User: A leucine sits between a lysine and an arginine on a strand of my target, a bacterial mRNA interferase, and my antibody Fv is modelled against that patch.

Target: MVLSKMLNKGDICLVNFNPAKKDEIGKLRPAIILSDNQDSTIFATVVVVPLSSLVIEDNQPYRYFISKRQALEKDSDACIYEIRSLSKSRVGDKIGSVTSSELEDIRQALCDLL

Starting Fv: VH: EVQLVQSGAEVKKPGASVKVSCKASGYTFTEYDMHWVRQAPGQGLEWIGYIIIDFVYTTYRRKFQGRVTMTADTSTSTVYMELSSLRSEDTAVYYCAREIEYDEDEPPDDYWGQGTLVTVSS VL: DVQVTQSPSSLSASVGDRVTITCRSSQSIPENDGSTLLSWYLHKPGKAPQLLIYEISNRFSGVPDRFSGSGSGTDFTLTISSLQPEDFATYYCQQDLFPLWTFGQGTKVEIK

The two are predicted to dock like this:
């Protein structure tokens, strides 16, 4: 098994979402890594939630606020409803991380959507 | 209609800096990233880097790391590329180019600025 | 990182000739679903580069059907089936490896 880099839950990384279908998020965007190498899967995929620099008040559980941090230079929303599984080869540089508390909030927001 | 209009030609001395602008119109500025590419006389196209405008994130070709800075001003829909510590080898035409969006159902668009000649001479 | 190498560096041909330009990537980097973002550009003096072929073999809008692209893995080809006087230009292959573009060194096509 060959991985381009180690990925940890809570990492904020640049992720290549291209190509995209109409109405899907596309382009190179920050995203939160929700799964890591410790999930015991042998597949080369990872679960991510993309970020949007458009911050919308009171839109939980669909979006979760992520303040600027490290190399993420703008306040953002985690777009919970855009959660996606994709190849680890699509994951680029780490630019920040979320806290374990933020991860739990994101997990809860996802459960609230389902 | 989409247009990318770059600033005019510049003449600089070695060791100086140059800041080239690229003003976008005809589309929502923050929806597309911007690339910069140059061509020195007698040379091929050379990618310099790109900027994710809405997140203010940049990635540069390694040879330019430390000498190039890309920024964006969303109030004027303008991207800037600044290259410092200029050398004669930096004499080139510099282009901005809008990120190509690949879609399964629609062909891409292809938009470039008209180019900016930067001349570095003693 | 990935290097993209073109061959030949230049060529001279007559109107009506079949011209073939090759492009080799130092490694295959598949995208999601297996797509390879390899493009061909045409560049004439005094003008911005122009997209000819995207995703290996798709002609960009308005590109004549004498231009065709093919290839897989690390080896790619641009073919001009019958060279025309307006085809004098330098041709570049380009691989998009998000986040970076890598250009071949170019192939100058001169019309005799």
């Amino acid at each position: 098994m060959v991985l381009s880099k180690m990925l940890n839950k809570g990492d904020i990384c640049l992720v290549n979402f291209n190509p995209a279908k109409k109405d899907e998020i596309g382009k190179l965007r920050p995203a939160i890594i929700l799964s890591d190498n410790q999930d015991s899967t042998i597949f080369a995929t990872v679960v991510v939630v993309p970020l949007s620099s458009l911050v919308i008040e009171d839109n939980q559980p669909y979006r979760y606020f992520i303040s600027k941090r490290q190399a993420l230079e703008k306040d953002s929303d985690a777009c919970i409803y855009e959660i996606r599984s994709l190849s680890k080869s699509r994951v680029g540089d780490k630019i920040g991380s979320v806290t374990s508390s933020e991860l739990e909030d994101i997990r809860q927001a996802l459960c609230d959507l389902l | 209609e989409v247009q990318l209009v770059q600033s005019g030609a510049e003449v600089k001395k070695p060791g100086a800096s140059v800041k080239v602008s690229c003003k976008a119109s005809g589309y929502t500025f923050t929806e597309y990233d911007m690339h910069w590419v140059r061509q020195a006389p007698g040379q091929g196209l050379e990618w310099i880097g790109y900027i994710i405008i809405d997140f203010v994130y940049t990635t540069y070709r390694r040879k330019f790391q430390g000498r190039v800075t890309m920024t964006a001003d969303t109030s004027t829909s303008t991207v800037y590329m600044e290259l410092s510590s200029l050398r004669s080898e930096d004499t080139a035409v510099y282009y901005c180019a809008r990120e190509i969006e690949y879609d399964e159902d629609e062909p891409p668009d292809d938009y470039w600025g008209q180019g900016t000649l930067v001349t570095v001479s003693s | 990182d990935v290097q993209v190498t073109q061959s030949p560096s230049s060529l001279s041909a007559s109107v009506g000739d079949r011209v073939t330009i090759t492009c080799r990537s130092s490694q295959s980097i598949p995208e999601n679903d297996g797509s390879t973002l390899l493009s061909w550009y045409l560049h004439k003096p005094g003008k911005a580069p122009q997209l000819l072929i995207y995703e290996i073999s798709n002609r960009f809008s308005g590109v004549p059907d004498r231009f065709s692209g093919s290839g897989s893995g690390t080896d790619f080809t641009l073919t001009i089936s019958s060279l025309q006087p307006e085809d004098f230009a330098t041709y570049y292959c380009q691989q998009d490896l998000f986040p970076l573009w890598t250009f071949g060194q170019g192939t100058k096509v001169e019309i005799k």

How do they meet?

Advisor: That leucine is L28. Target residues have no prefix, H: and L: mark the binder's heavy and light chains, and numbering is sequential along each chain. H:Y50 and H:I52 of CDR-H2 rest on L28, while H:F55 lies among R29, P30, L51, S52, S53 and L72. All structures and effects here are computed predictions, unconfirmed by experiment. Each mutant is compared with the template, the best design so far.

User: Is the mutant with H:E101→R and L:F98→L predicted to bind more tightly?

Advisor: Yes, it is predicted to bind more tightly, and it becomes the template. In CDR-H3, glutamate lay against K27, whereas arginine only grazes N18 and K27. In CDR-L3, leucine keeps the phenylalanine's contact with N16 but loses N18. Elsewhere, H:D33 switches its salt bridge from R29 to K27, H:D54 also pairs with K27, and H:E104 pairs with K21. These pairings may help, but neither mutation can be credited alone.

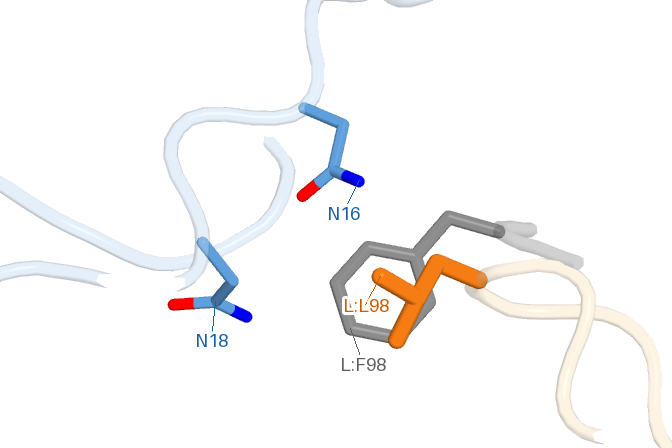
L:F98→L is shown near N16 and N18, with the old side chain gray, the new one orange and target residues blue. Only one of the repeated predictions is pictured each time, with dashes for its possible hydrogen bonds; the text goes by what most predictions agree on, which may be fewer bonds.

User: What is the expected effect of L:P99→S?

Advisor: It is expected to enhance binding and is carried forward. This CDR-L3 proline packed against L28, which serine only brushes. However, H:Y102 gains a backbone hydrogen bond with A20, and H:E31 gains one to K27. Removing proline's rigid ring may let neighbouring loops settle better.

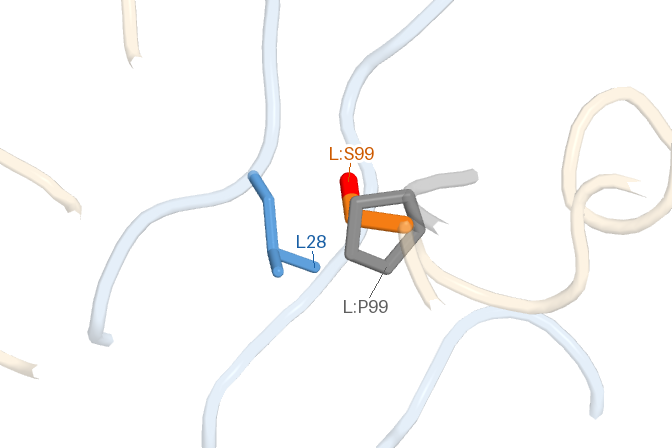
L:P99→S is shown beside L28.

User: Estimate whether H:E31→D with H:R101→P improves, impairs or maintains binding.

Advisor: The pair likely maintains binding, so the template stays. In CDR-H1, aspartate keeps the hydrogen bond to K27, which uses the binder's backbone and so need not depend on side-chain length. Proline gives up arginine's faint contacts with N18, E24 and G26. The H:Y102 bond to A20 disappears, while H:E104 regains a salt bridge with K21, possibly compensating.

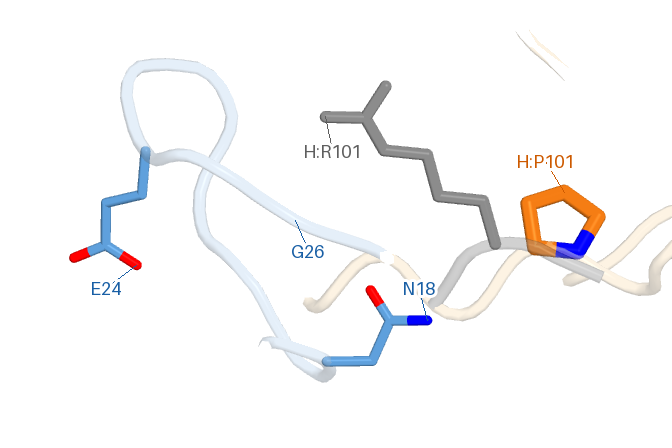
H:R101→P is shown with N18, E24 and G26.

User: Is L:S35→N expected to be affinity-enhancing or affinity-reducing?

Advisor: It is expected to be neither, and serine stays. This CDR-L1 serine hydrogen-bonds to the backbone of S89. Asparagine keeps that bond, adds others to N16 and S89, and leans on S89 and R90. Meanwhile, the heavy chain loses backbone bonds to K27 and A20, which may cancel the local gains.

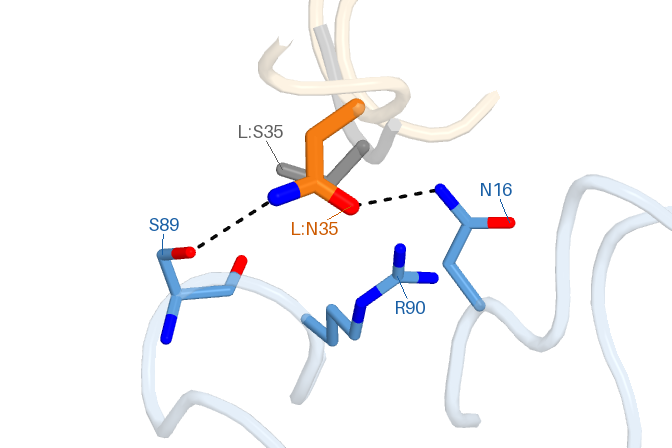
L:S35→N is shown with N16, S89 and R90.

User: What consequence do H:F55→G and H:Y57→H have together?

Advisor: Predicted binding becomes far weaker, and both are dropped. Glycine has no side chain to replace the phenyl ring among R29, P30, L51, S52, S53 and L72, and it merely skims E73 and K74. Histidine retains tyrosine's packing against L14 and I95 and adds a hydrogen bond to the A71 backbone. Losing the phenyl ring is the likelier cause, although this mutant does not separate the two CDR-H2 changes.

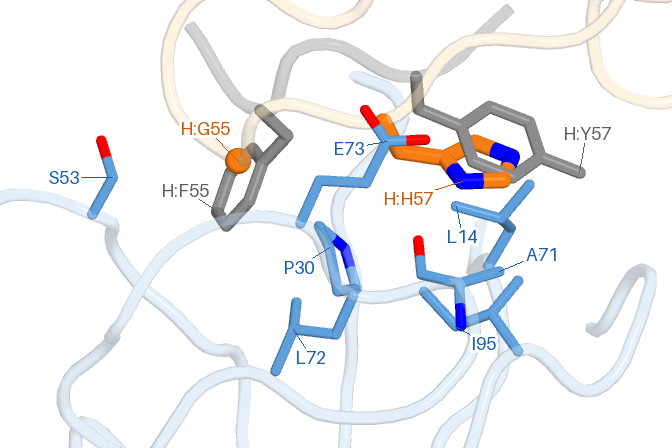
H:F55→G and H:Y57→H are shown with L14, P30, S53, A71, L72, E73 and I95.

User: What's the likely effect of H:Y57→F?

Advisor: Likely no real change in binding, so tyrosine stays. Both rings lie against L14 and I95, suggesting that these hydrophobic neighbours have little use for the hydroxyl.

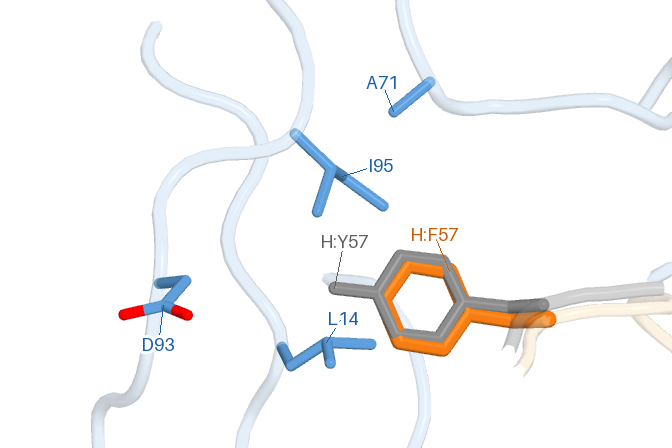
H:Y57→F is shown with L14, A71, D93 and I95.

User: Is the H:R101→T mutant predicted to bind more tightly than the template?

Advisor: No, predicted binding is essentially unchanged, and arginine remains. It only grazes N18, E24 and G26, and threonine grazes just N18. Arginine's length and positive charge therefore seem dispensable here.

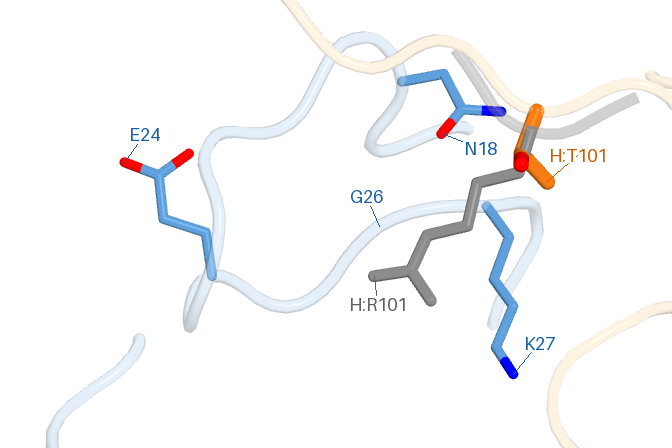
H:R101→T is shown with N18, E24, G26 and K27.

User: What is the expected effect of H:D105→Q?

Advisor: It is expected to have no real effect and is not kept. This CDR-H3 aspartate scarcely reaches K22, and glutamine makes no lasting contact. An acid near a lysine may contribute little unless the two actually pair.

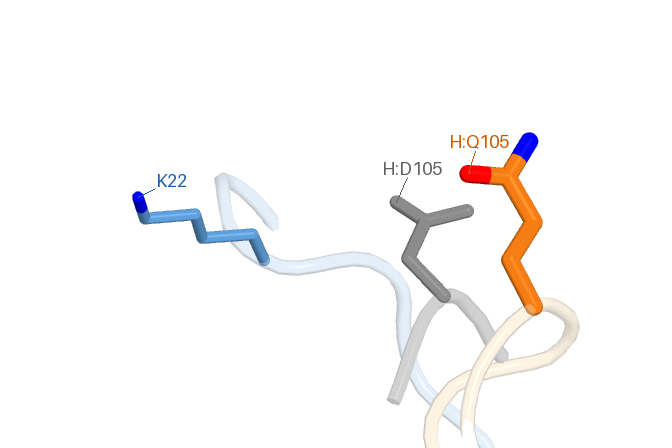
H:D105→Q is shown near K22.

User: Would you estimate that L:L98→V improves, impairs or maintains binding?

Advisor: It likely maintains binding, leaving the template as it is. In the current template, leucine rests against R90, and the shorter valine does too, so either aliphatic side chain seems adequate. Other contacts trade off: H:D105 gains a salt bridge with K21, for example, while L:D33 loses its hydrogen bond to S89.

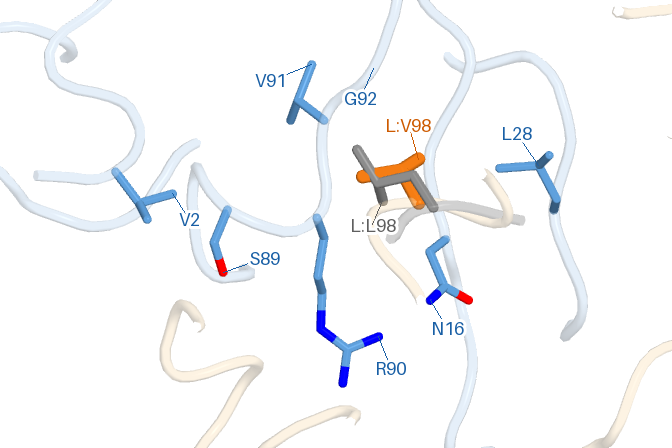
L:L98→V is shown with V2, N16, L28, S89, R90, V91 and G92.

User: Is H:F55→Y with H:D103→E expected to enhance or reduce affinity?

Advisor: It is expected to reduce affinity sharply, and neither mutation is kept. Tyrosine still meets P30, S52 and S53 and hydrogen-bonds to the L51 backbone, but it loses phenylalanine's packing against R29, L51 and L72. In CDR-H3, aspartate brushed A20 and K22, and glutamate brushes only A20. That difference looks minor, so the added hydroxyl probably shifts the ring from a snug position, though its effect is not isolated.

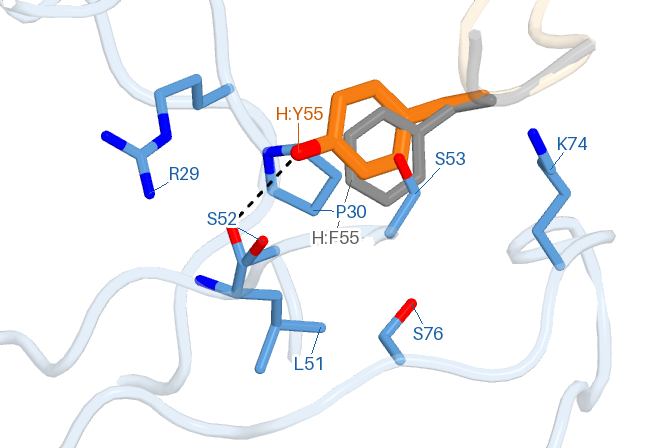
H:F55→Y is shown with R29, P30, L51, S52, S53, K74 and S76.

User: What consequence does L:L100→K have?

Advisor: Modelled binding becomes stronger, and this mutant is the new template. The CDR-L3 leucine had no consistent contact with the target, whereas the long, positively charged lysine forms a salt bridge with D93. Other contacts are unchanged, so that pairing is the probable reason.

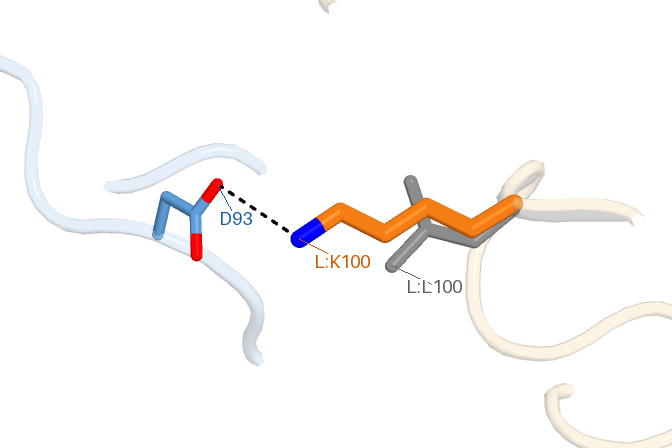
L:L100→K is shown with D93.

User: What's the likely effect of H:R101→T on this template?

Advisor: Likely no real change in binding, so arginine stays again. Glancing contacts with N18, E24 and G26 give way to equally light ones with N18 and K27. H:I52 also loses its packing against L28, at no evident cost.

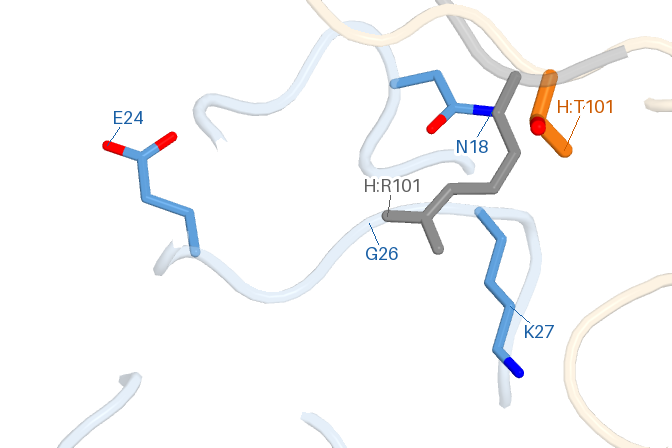
H:R101→T is shown near N18, E24, G26 and K27.

User: Is the mutant with H:D33→N and H:Y57→F predicted to bind more tightly?

Advisor: No, predicted binding is about the same, and the template holds. In CDR-H1, aspartate only skims K27 and L28, while asparagine hydrogen-bonds to K27 and the L28 backbone. Phenylalanine again preserves the contacts with L14 and I95. The new bonds may simply repay the cost of taking polar groups out of water.

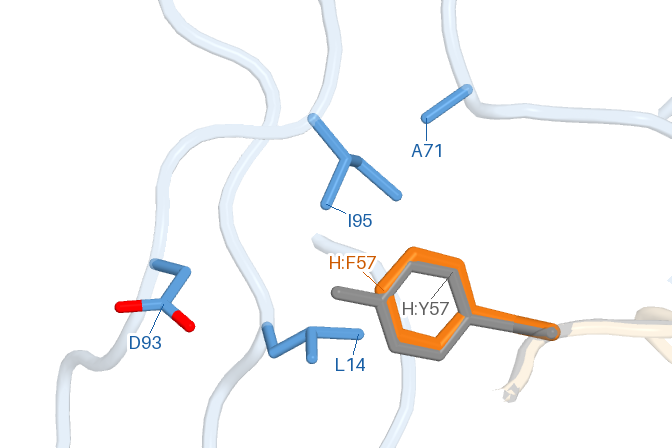
H:Y57→F is shown near L14, A71, D93 and I95.

User: What is the expected effect of H:I52→Y with H:R101→L?

Advisor: The pair is expected to diminish binding and is set aside. Isoleucine spans L14 and L28, whereas tyrosine keeps L28 and bonds to its backbone but gives up L14. Leucine at H:101 settles against K27, replacing arginine's faint contacts. Nearby, H:Y50 loses its packing with L28 and H:V56 with K74, suggesting that the bulky ring disturbs CDR-H2, although the leucine may share the blame.

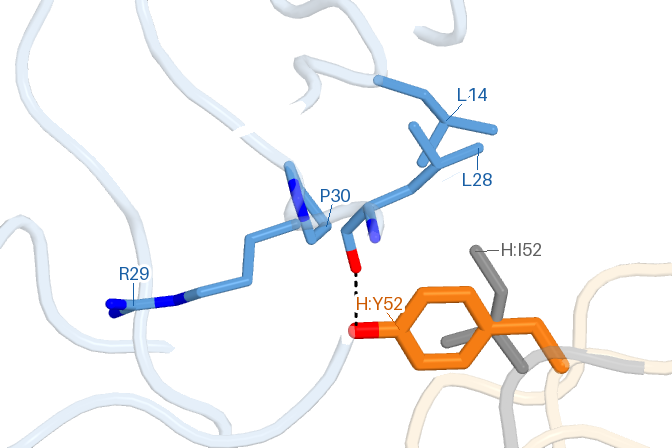
H:I52→Y is shown with L14, L28, R29 and P30.

User: Which design is best overall?

Advisor: It is the template carrying H:E101→R, L:F98→L, L:P99→S and L:L100→K. It is predicted to bind far better than the starting Fv, with moderate confidence in the modelled interface.

Its sequence: VH: EVQLVQSGAEVKKPGASVKVSCKASGYTFTEYDMHWVRQAPGQGLEWIGYIIIDFVYTTYRRKFQGRVTMTADTSTSTVYMELSSLRSEDTAVYYCAREIRYDEDEPPDDYWGQGTLVTVSS VL: DVQVTQSPSSLSASVGDRVTITCRSSQSIPENDGSTLLSWYLHKPGKAPQLLIYEISNRFSGVPDRFSGSGSGTDFTLTISSLQPEDFATYYCQQDLLSKWTFGQGTKVEIK

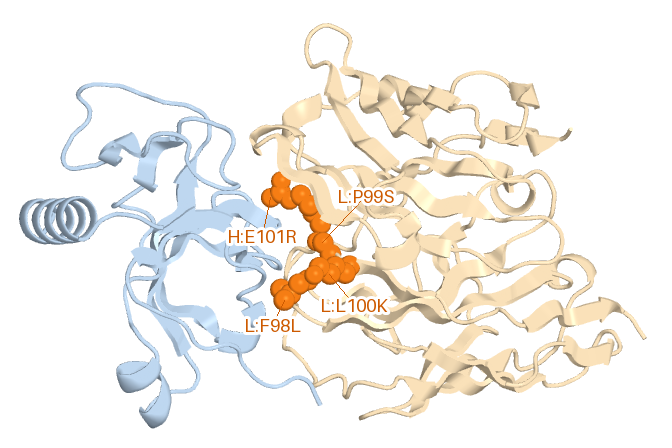
The whole final complex is shown with the target pale blue, the binder pale orange and side chains that differ from the start as orange spheres.

User: What does this target want from a binder?

Advisor: The predictions favor a closely fitted, hydrophobic CDR-H2. That means phenylalanine at H:55 against P30, L51, S52, S53 and L72, with H:I52 and H:Y50 over L28, and either tyrosine or phenylalanine at H:57 against L14 and I95.

Around that core, they favor complementary charges: lysine at L:100 for D93 and, in the final model, acids at H:54 for K27 and at H:104 and H:105 for K21, though H:105 tolerates glutamine in an earlier template. Serine is preferred to proline at L:99, leucine or valine serves at L:98, and H:101 accepts arginine or threonine alike.

They argue against glycine or tyrosine at H:55 and tyrosine at H:52, although each appears only alongside a second mutation. Extra hydrogen bonds alone bring no dependable predicted gain, especially when they displace hydrophobic packing.